Mutations in a minibinder against the transcriptional regulator MraZ

The target is the transcriptional regulator MraZ from Cereibacter sphaeroides, sequence: MAEAFRGEYNQKVDAKARVSIPAPFRRVIEAGDPKFSGGRSSFVLVYGGDRSYVECYTISEMERIEERIRSLPMGTPKRRYLERNMITLALNMELDEDGRIVLPPKGREKLGISPDELKGGTEATFAGTLNKFQIWKADIYAAELAAEEEVLLPPGADMLSLLEETGL
The binder is a small helical protein, and its starting sequence is: SALVRVVRREAGRIVEDGWVMRRVISLAERAGLTPEEFRELMRAVERRDREAIKRLARRARDEDALYDLAIVLLAGLYEAARRQ

The predicted pose of the binder on its target:
């Protein structure tokens, strides 16, 4: 059975930008870290792209993505975009002994966490999406989720009706 | 461009984050909206008029970009209301 990032978890972000990785996600990170030997596990935090959240990948998953990027023709706009937004705008992260990370400055900027919000303490949402997970400022995540539902789904409609779209 | 100016003016009241504004501009350009169509979208989002959004999406150059744009604008409205 393959490990996957599933579920959502709200975690407190303290004034030093420390945040605990949810225990289920820590297991997936460890499973996807070829060099993990019982010490500190690592993953990749990507702050590129035009979004209000960061995407996080296991080491193994990032290696697979890099392999696919390398297969694209050199010097093309698509390859340059992926290199910039997936590789250049990314950080290697290491969990501490307590399973926490420090959200890096570029990550906090991407999430929209101001210095004042950080000093007062805030919450981050960890959202699992199978081979990767996202970190959001929690109130922004809630707003996006509500907006998605309002735009996509008529009141009272079954969400599975989206699988049976009659219009294109 | 005229579209970018209208987007910054109209969405600037609800979107303060520079990353989100870049996303709004990018989506509006991908959807192929005219300035008037962007204003129409803003009104539809403010009214929660899902059918108007759907009609705009059908006419858009990129229908998925239009829906993403509507979602990000509505999320901005929710966030602006929270800041009050």
């Amino acid at each position: 059975m393959a490990e996957a990032f599933r579920g959502e978890y709200n975690q407190k972000v303290d004034a030093k930008a420390r945040v605990s990785i949810p225990a289920p996600f820590r297991r997936v990170i460890e499973a996807g870290d070829p060099k993990f030997s019982g010490g500190r596990s690592s993953f990749v935090l990507v702050y590129g792209g035009d979004r209000s959240y960061v995407e996080c990948y296991t080491i193994s998953e990032m290696e697979r993505i890099e392999e696919r990027i390398r297969s694209l023709p050199m010097g093309t706009p698509k390859r340059r975009y992926l290199e910039r937004n997936m590789i250049t705008l990314a950080l290697n992260m290491e969990l501490d002994e307590d399973g926490r990370i420090v959200l890096p400055p570029k990550g906090r900027e991407k999430l929209g966490i101001s210095p004042d919000e950080l000093k007062g303490g805030t919450e981050a949402t960890f959202a699992g999406t199978l081979n990767k997970f996202q970190i959001w400022k929690a109130d922004i995540y809630a707003a996006e989720l509500a907006a998605e539902e309002e735009v996509l789904l008529p009141p009272g409609a079954d969400m599975l009706s989206l699988l049976e779209e009659t219009g294109l | 461009s005229a579209l970018v100016r209208v987007v910054r003016r109209e969405a600037g009241r609800i979107v303060e984050d520079g990353w989100v504004m870049r996303r709004v501009i990018s989506l509006a350009e991908r959807a192929g909206l005219t300035p008037e169509e962007f204003r129409e979208l803003m009104r539809a989002v403010e009214r929660r008029d899902r059918e108007a959004i759907k009609r705009l999406a059908r006419r858009a150059r990129d229908e998925d970009a239009l829906y993403d744009l509507a979602i990000v604008l509505l999320a901005g409205l929710y966030e602006a209301a929270r800041r009050q």
Every structure and every outcome described here was computed, not measured, so any of the binding effects could be wrong.

The first candidate carried four mutations, E16R, W19R, S26R and Y78Q, and it was inferior to the starting design by the score. In the starting design, W19 on helix 2 packed against the target's K110, and Y78 on helix 5 lay against the target's A143, A146 and A147. Both replacements made only light contact. R26 gained a salt bridge with the target's D50, while R16 found no lasting partner. Trading a broad aromatic ring for the smaller, polar Q78 may have cost oily contact, but the four changes cannot be separated. The starting design stayed the current lead.

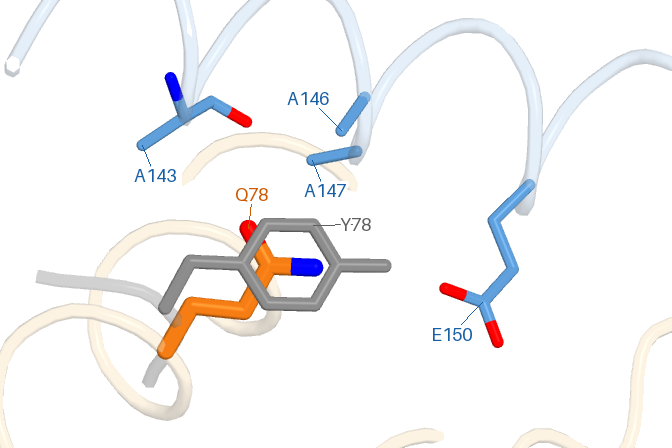
Close-up of Y78Q, with the old side chain in gray, the new one in orange and the target's A143, A146, A147 and E150 in blue. Here and below, any dashes link polar atoms that lie close in one sampled model; the discussion ignores those that don't recur across predictions.

The next candidate combined W19R, R23M, V72L and A75D. It was a far poorer predicted binder than the current lead, and the model no longer placed it on the target with any confidence, so its new contacts cannot be read. Before the change, R23 on helix 2 formed a salt bridge with the target's E144 and an H-bond to the backbone of D50, and A75 on helix 5 packed on A143 and E144. An uncharged M23 and an acidic D75 would both suit the negative E144 poorly, which may be part of the reason. The mutations were dropped.

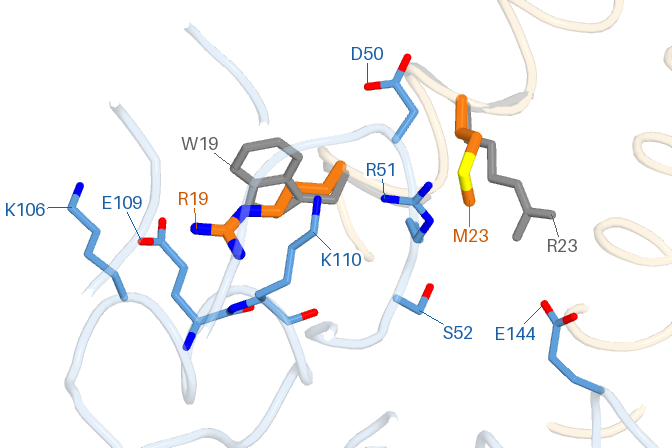
Close-up of R23M and W19R, laid onto the earlier design's pose, with the target's D50, R51, S52, K106, E109, K110 and E144.

A single mutation followed: A75R. It left predicted binding about where it was. The small A75 had rested on the target's A143 and E144. The longer R75 kept those contacts, reached I140, and added a salt bridge with E144 and an H-bond to S52. The binder's neighboring E79 lost its packing on A143. The contacts look richer, and they don't explain why the score failed to follow. The current lead was unchanged, still with A75.

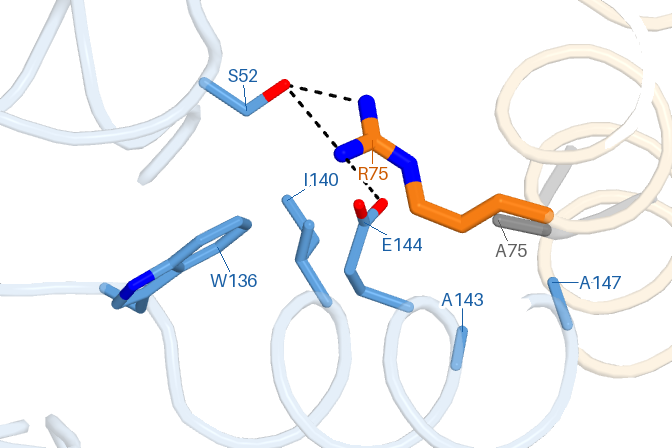
Close-up of A75R, with the target's S52, W136, I140, A143, E144 and A147.

With A70V, a mutation in the middle of helix 5, the candidate was inferior to the current lead by the score. A70 had packed on the target's V151, yet the larger V70 touched it only lightly. Nearby, the binder's R50 lost its packing on V151 and P154, although R48 gained a salt bridge with E150 and Y78 an H-bond to the same residue. The extra bulk possibly left less room for a close fit around V151. A70 was kept.

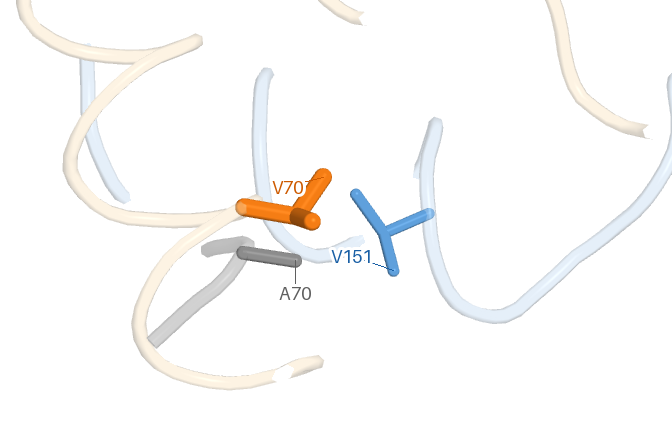
Close-up of A70V, with the target's V151.

Then came R23M, I71L, Y78F and E79D together. This candidate was expected to bind far worse, and its place on the target became uncertain. The group removed the charge of R23, which had paired with the target's E144. It also altered I71, which packed on A147, E148 and V151, and Y78, which covered A143, A146 and A147. E79D kept an acid close to the target's own D139. Some of these swaps are mild, and nothing here shows which one did the damage. None was carried forward.

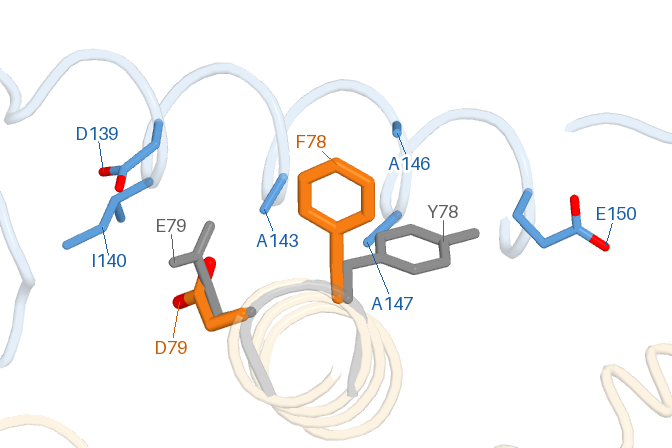
Close-up of E79D and Y78F, laid onto the earlier design's pose, with the target's D139, I140, A143, A146, A147 and E150.

Another group of four was W19N, I71K, E79V and R82I, and it too was a much poorer predicted binder than the current lead. No reliable placement came out of the model. In the current lead, R82 near the end of helix 5 made a salt bridge with the target's D139, which I82 cannot do, and I71 offered an oily surface to A147, E148 and V151, where K71 brings a charge. Either loss could plausibly matter, but they were tested only together. The current lead stood.

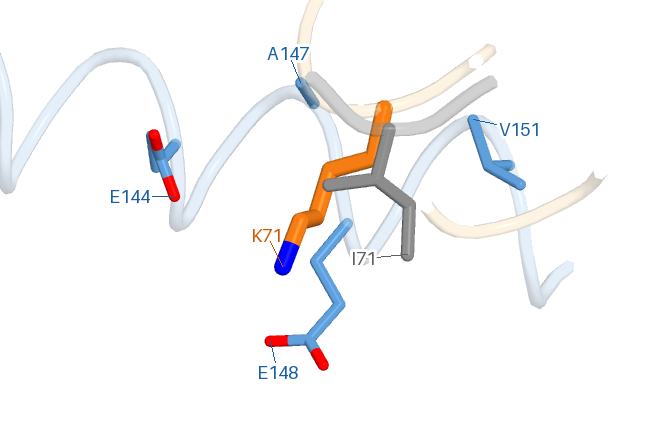
Close-up of I71K, with the target's E144, A147, E148 and V151.

The candidate with W19A, R48K, I71N and E79L was also far inferior by the score, again without a trustworthy pose. W19 had packed on the target's K110, and R48, in a loop, on E150. K48 keeps the positive charge, so that change looks modest on paper. A19 gives up most of a large side chain, and N71 puts a polar group where oily I71 had met V151. The loss of oily surface is a reasonable suspect, though not an isolated one. All four mutations were set aside.

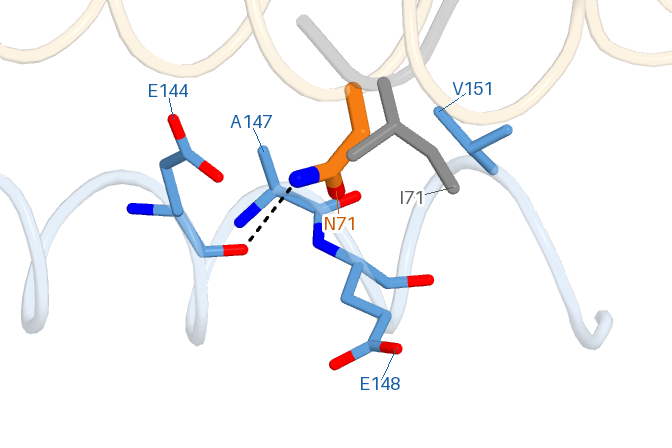
Close-up of I71N, with the target's E144, A147, E148 and V151.

W19R, E29R, A75R and R82W were tried next, and this candidate was a better predicted binder than the starting design. R19 packed on the target's E109 and K110 and made H-bonds to their backbone. R75 again paired with E144 and bonded to S52. W82 gave up the salt bridge with D139 and packed on A142 and A143 instead, while R29 touched nothing on the target. Since A75R alone had made little difference, the gain probably needed at least one of the other changes, but which one is unknown. This candidate became the current lead, carrying all four mutations.

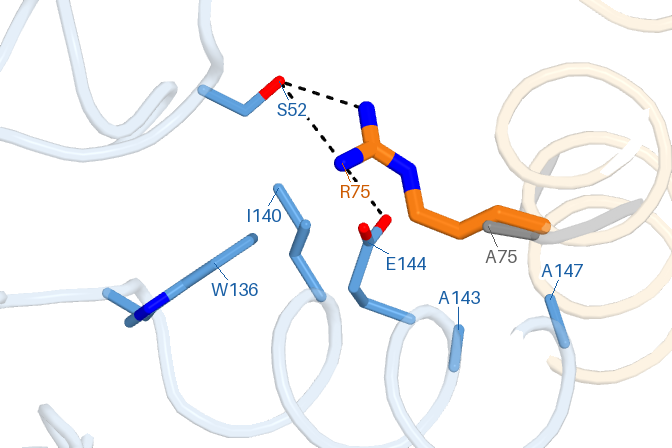
Close-up of A75R, with the target's S52, W136, I140, A143, E144 and A147.

R50E, a single mutation on helix 4, was expected to hurt binding badly. In the current lead, R50 formed a salt bridge with the target's E150, made H-bonds to the backbone of E150 and L153, and packed on V151, L153 and P154. With E50 the model lost confidence in the pose. The likely reason is charge: an acid facing the acidic E150 would repel it where the arginine had attracted it. R50 was retained.

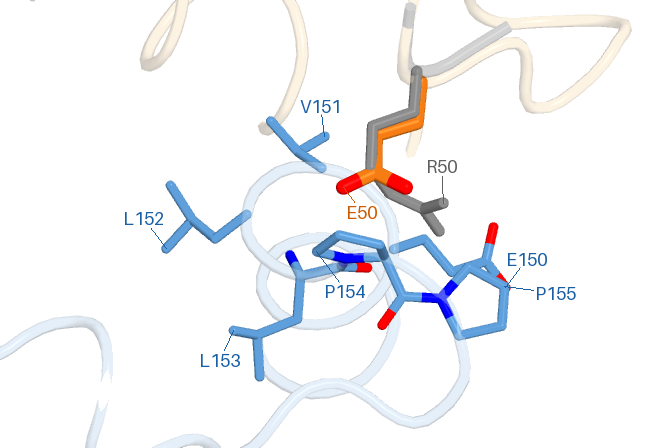
Close-up of R50E, with the target's E150, V151, L152, L153, P154 and P155.

Four changes along helix 5, Y67L, A70Y, I71V and Y78F, gave a candidate far inferior to the current lead by the score, with no dependable pose. Y67 had packed on the target's V151 and L152, A70 on V151, I71 on A147, E148, V151 and L152, and Y78 on A143, A146 and A147. All four replacements can still make oily contacts, so the problem may be one of shape and size; A70Y, for one, puts a large ring in a small residue's place. The group does not say which mutation mattered, and none was kept.

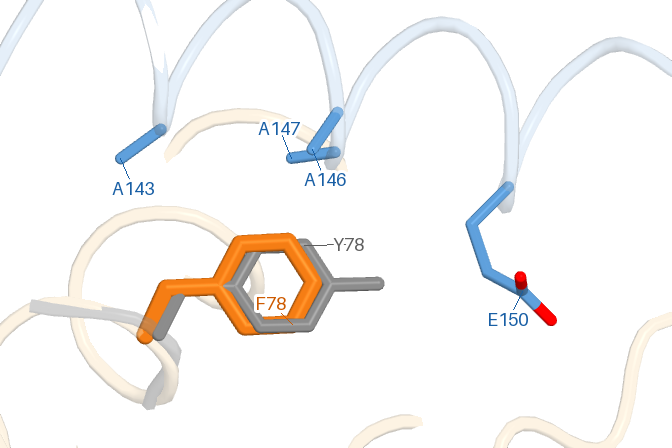
Close-up of Y78F, laid onto the earlier design's pose, with the target's A143, A146, A147 and E150.

Next, I71E was tested by itself, and it made a far poorer predicted binder. I71 sits on helix 5 against the target's A147, E148, V151 and L152, a mostly oily patch with an acid at its edge. The candidate had no confident placement. A charged side chain is poorly suited to replace an oily one there, which probably accounts for much of the loss. I71 remained.

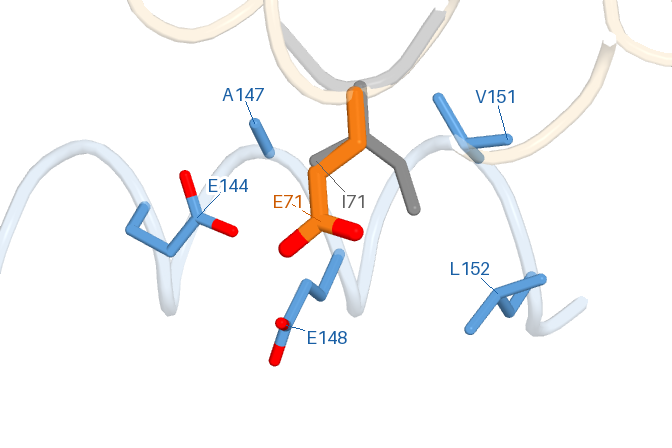
Close-up of I71E, laid onto the earlier design's pose, with the target's A147, E148, V151, L152 and E144.

R19F, on helix 2, was inferior to the current lead by the score. F19 still packed on the target's E109 and K110, but the H-bonds that R19 had made to their backbone were gone. Elsewhere, the binder's R22 gained a salt bridge with D50, and E79 packed on I140. Losing the polar contacts is the simplest explanation, since the packing survived. R19 stayed in the current lead.

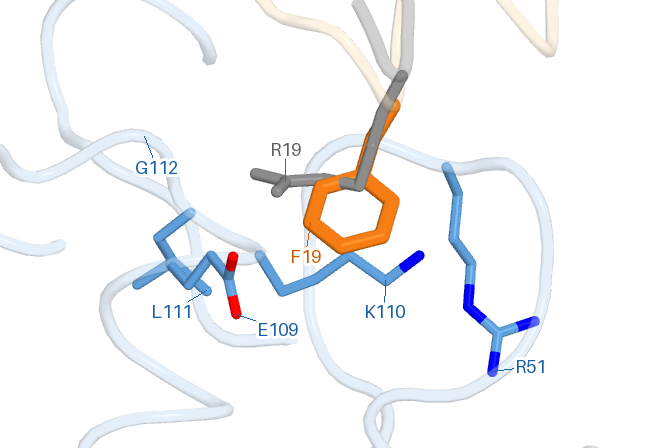
Close-up of R19F, with the target's R51, E109, K110, L111 and G112.

The mutation R75L was expected to hurt, and by a wide margin. L75 packed only on the target's A143, whereas R75 had also reached I140 and E144, with a salt bridge to E144 and an H-bond to S52. R19 and W82 each lost a contact as well. An uncharged side chain cannot pair with E144, and that is probably part of the cost. Yet adding this same arginine to the starting design had changed little, so its value seems to depend on the residues around it. R75 was kept.

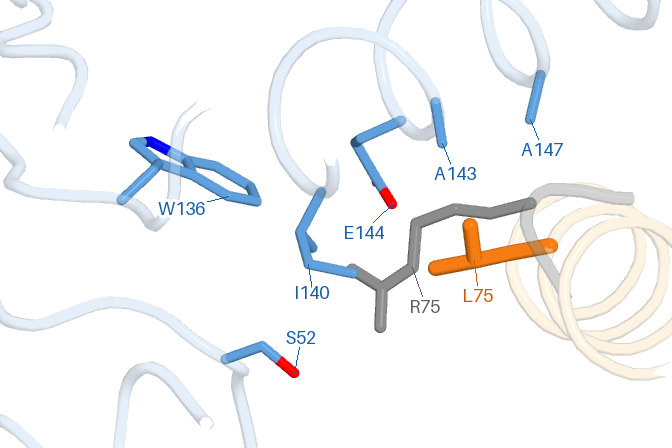
Close-up of R75L, with the target's S52, W136, I140, A143, E144 and A147.

E79M, also on helix 5, gave a far better predicted binder than the current lead. E79 had only brushed the target's I140 and A143, and in the starting design it had sat close to D139, a residue of like charge. M79 packed on D139, I140 and A143. Swapping an acid for a long, uncharged, oily side chain probably removed some repulsion and added contact. The current lead now carried M79.

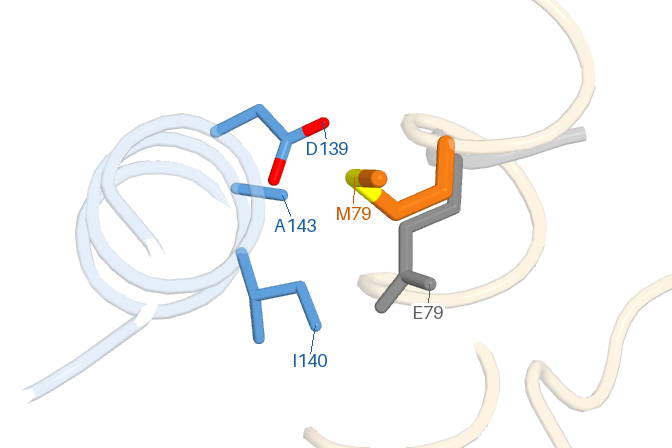
Close-up of E79M, with the target's D139, I140 and A143.

The candidate with I71R was far inferior by the score, even though its pose could be read. R71 packed on the target's E144, A147 and E148 and formed a salt bridge with E144, but it lost I71's contacts with V151 and L152. R19 also lost its packing on K110 and one backbone H-bond. So a charge of either sign did badly here, which suggests that the position needs oily contact more than it needs a charged partner. I71 was left in place.

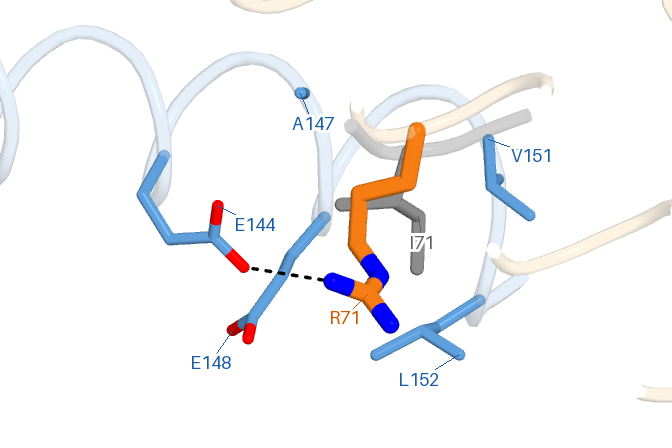
Close-up of I71R, with the target's E144, A147, E148, V151 and L152.

K54W, on helix 4, was a poorer predicted binder than the current lead. K54 had no steady contact with the target, while W54 packed on P154 and made an H-bond to the backbone of V151. Against that, R50 lost its salt bridge with E150, and R19 lost its packing on K110 and an H-bond. The large ring may have disturbed better contacts nearby. K54 was restored.

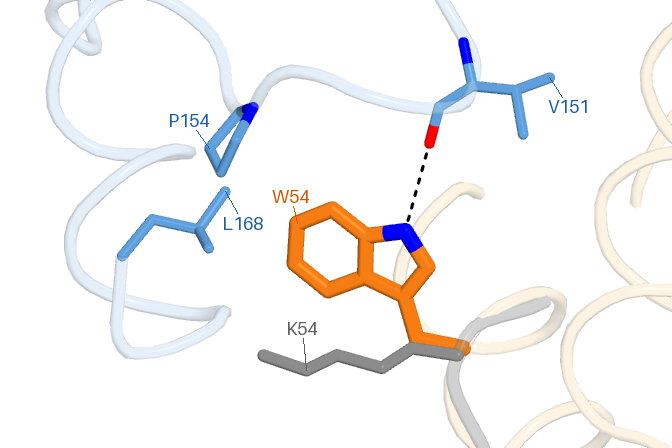
Close-up of K54W, with the target's V151, P154 and L168.

R19P, E63S, L74D and R75A were combined in one candidate, which was expected to bind far worse and had no reliable pose. All four positions had been in use: R19 bonded to the backbone of the target's R51, E109 and K110, E63 packed on L168, L74 on A147 and E150, and R75 paired with E144. D74 would put an acid near E150, an unfavorable match of charges, but the separate costs cannot be told apart. The current lead did not change.

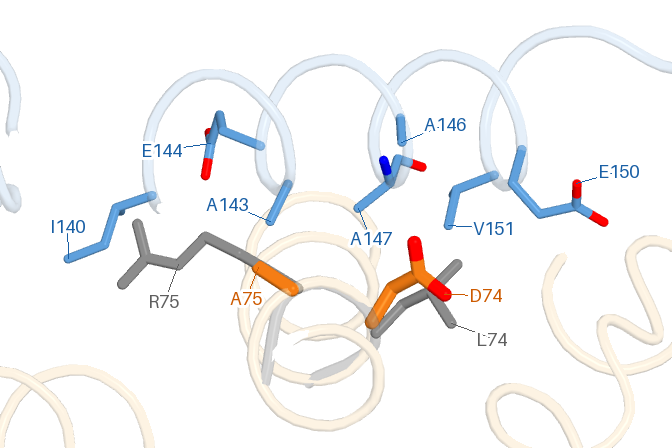
Close-up of R75A and L74D, laid onto the earlier design's pose, with the target's I140, A143, E144, A146, A147, E150 and V151.

The best design overall was therefore the E79M candidate, which differs from the start by W19R, E29R, A75R, E79M and R82W and was far superior to it by the score. Its sequence is: SALVRVVRREAGRIVEDGRVMRRVISLARRAGLTPEEFRELMRAVERRDREAIKRLARRARDEDALYDLAIVLLRGLYMAAWRQ

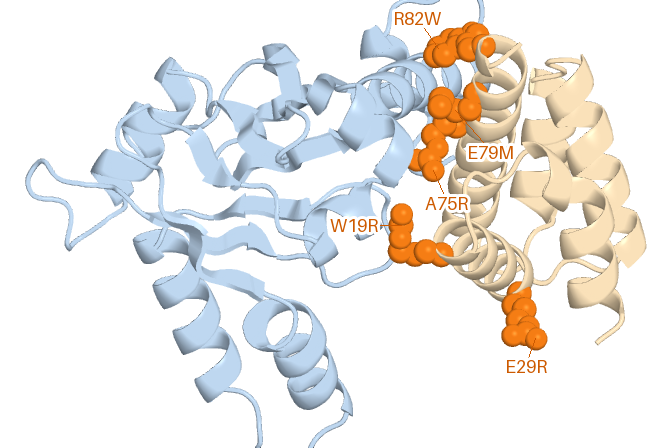
The whole final complex, with the target in pale blue, the binder in pale orange and the side chains that differ from the start as orange spheres.

For this target, the predictions favor a binder that lays an oily helix along the target's A143, A147, V151 and L152 and surrounds it with arginines. Position 71 is the clearest case: it wants an oily side chain such as I, since E and R each did great harm alone. Position 70 favors a small A over V. Position 79 favors M over E, while D, V and L appeared there only within failed groups and remain open. Y67, L74 and Y78 also supply oily contact, but their replacements were never tested singly.

Around that strip, the target's acids call for positive charge. R50, beside E150, should not become an acid. R75, beside E144 and S52, was much preferred to L in the later design, though it was no better than A in the starting one. At position 19, R was favored over F, probably for its H-bonds to the target's backbone; whether it beats the original W by itself is unknown, as is the separate worth of W82. R23 pairs with D50 in the final design, and M there appeared only in groups that failed.

What the predictions advise against is an acid facing D139, E144, E148 or E150, a charge at position 71, and extra bulk where the fit is already close, as with A70V and K54W. The last of these carries a broader lesson: a new contact is worth little if it costs the binder better ones nearby.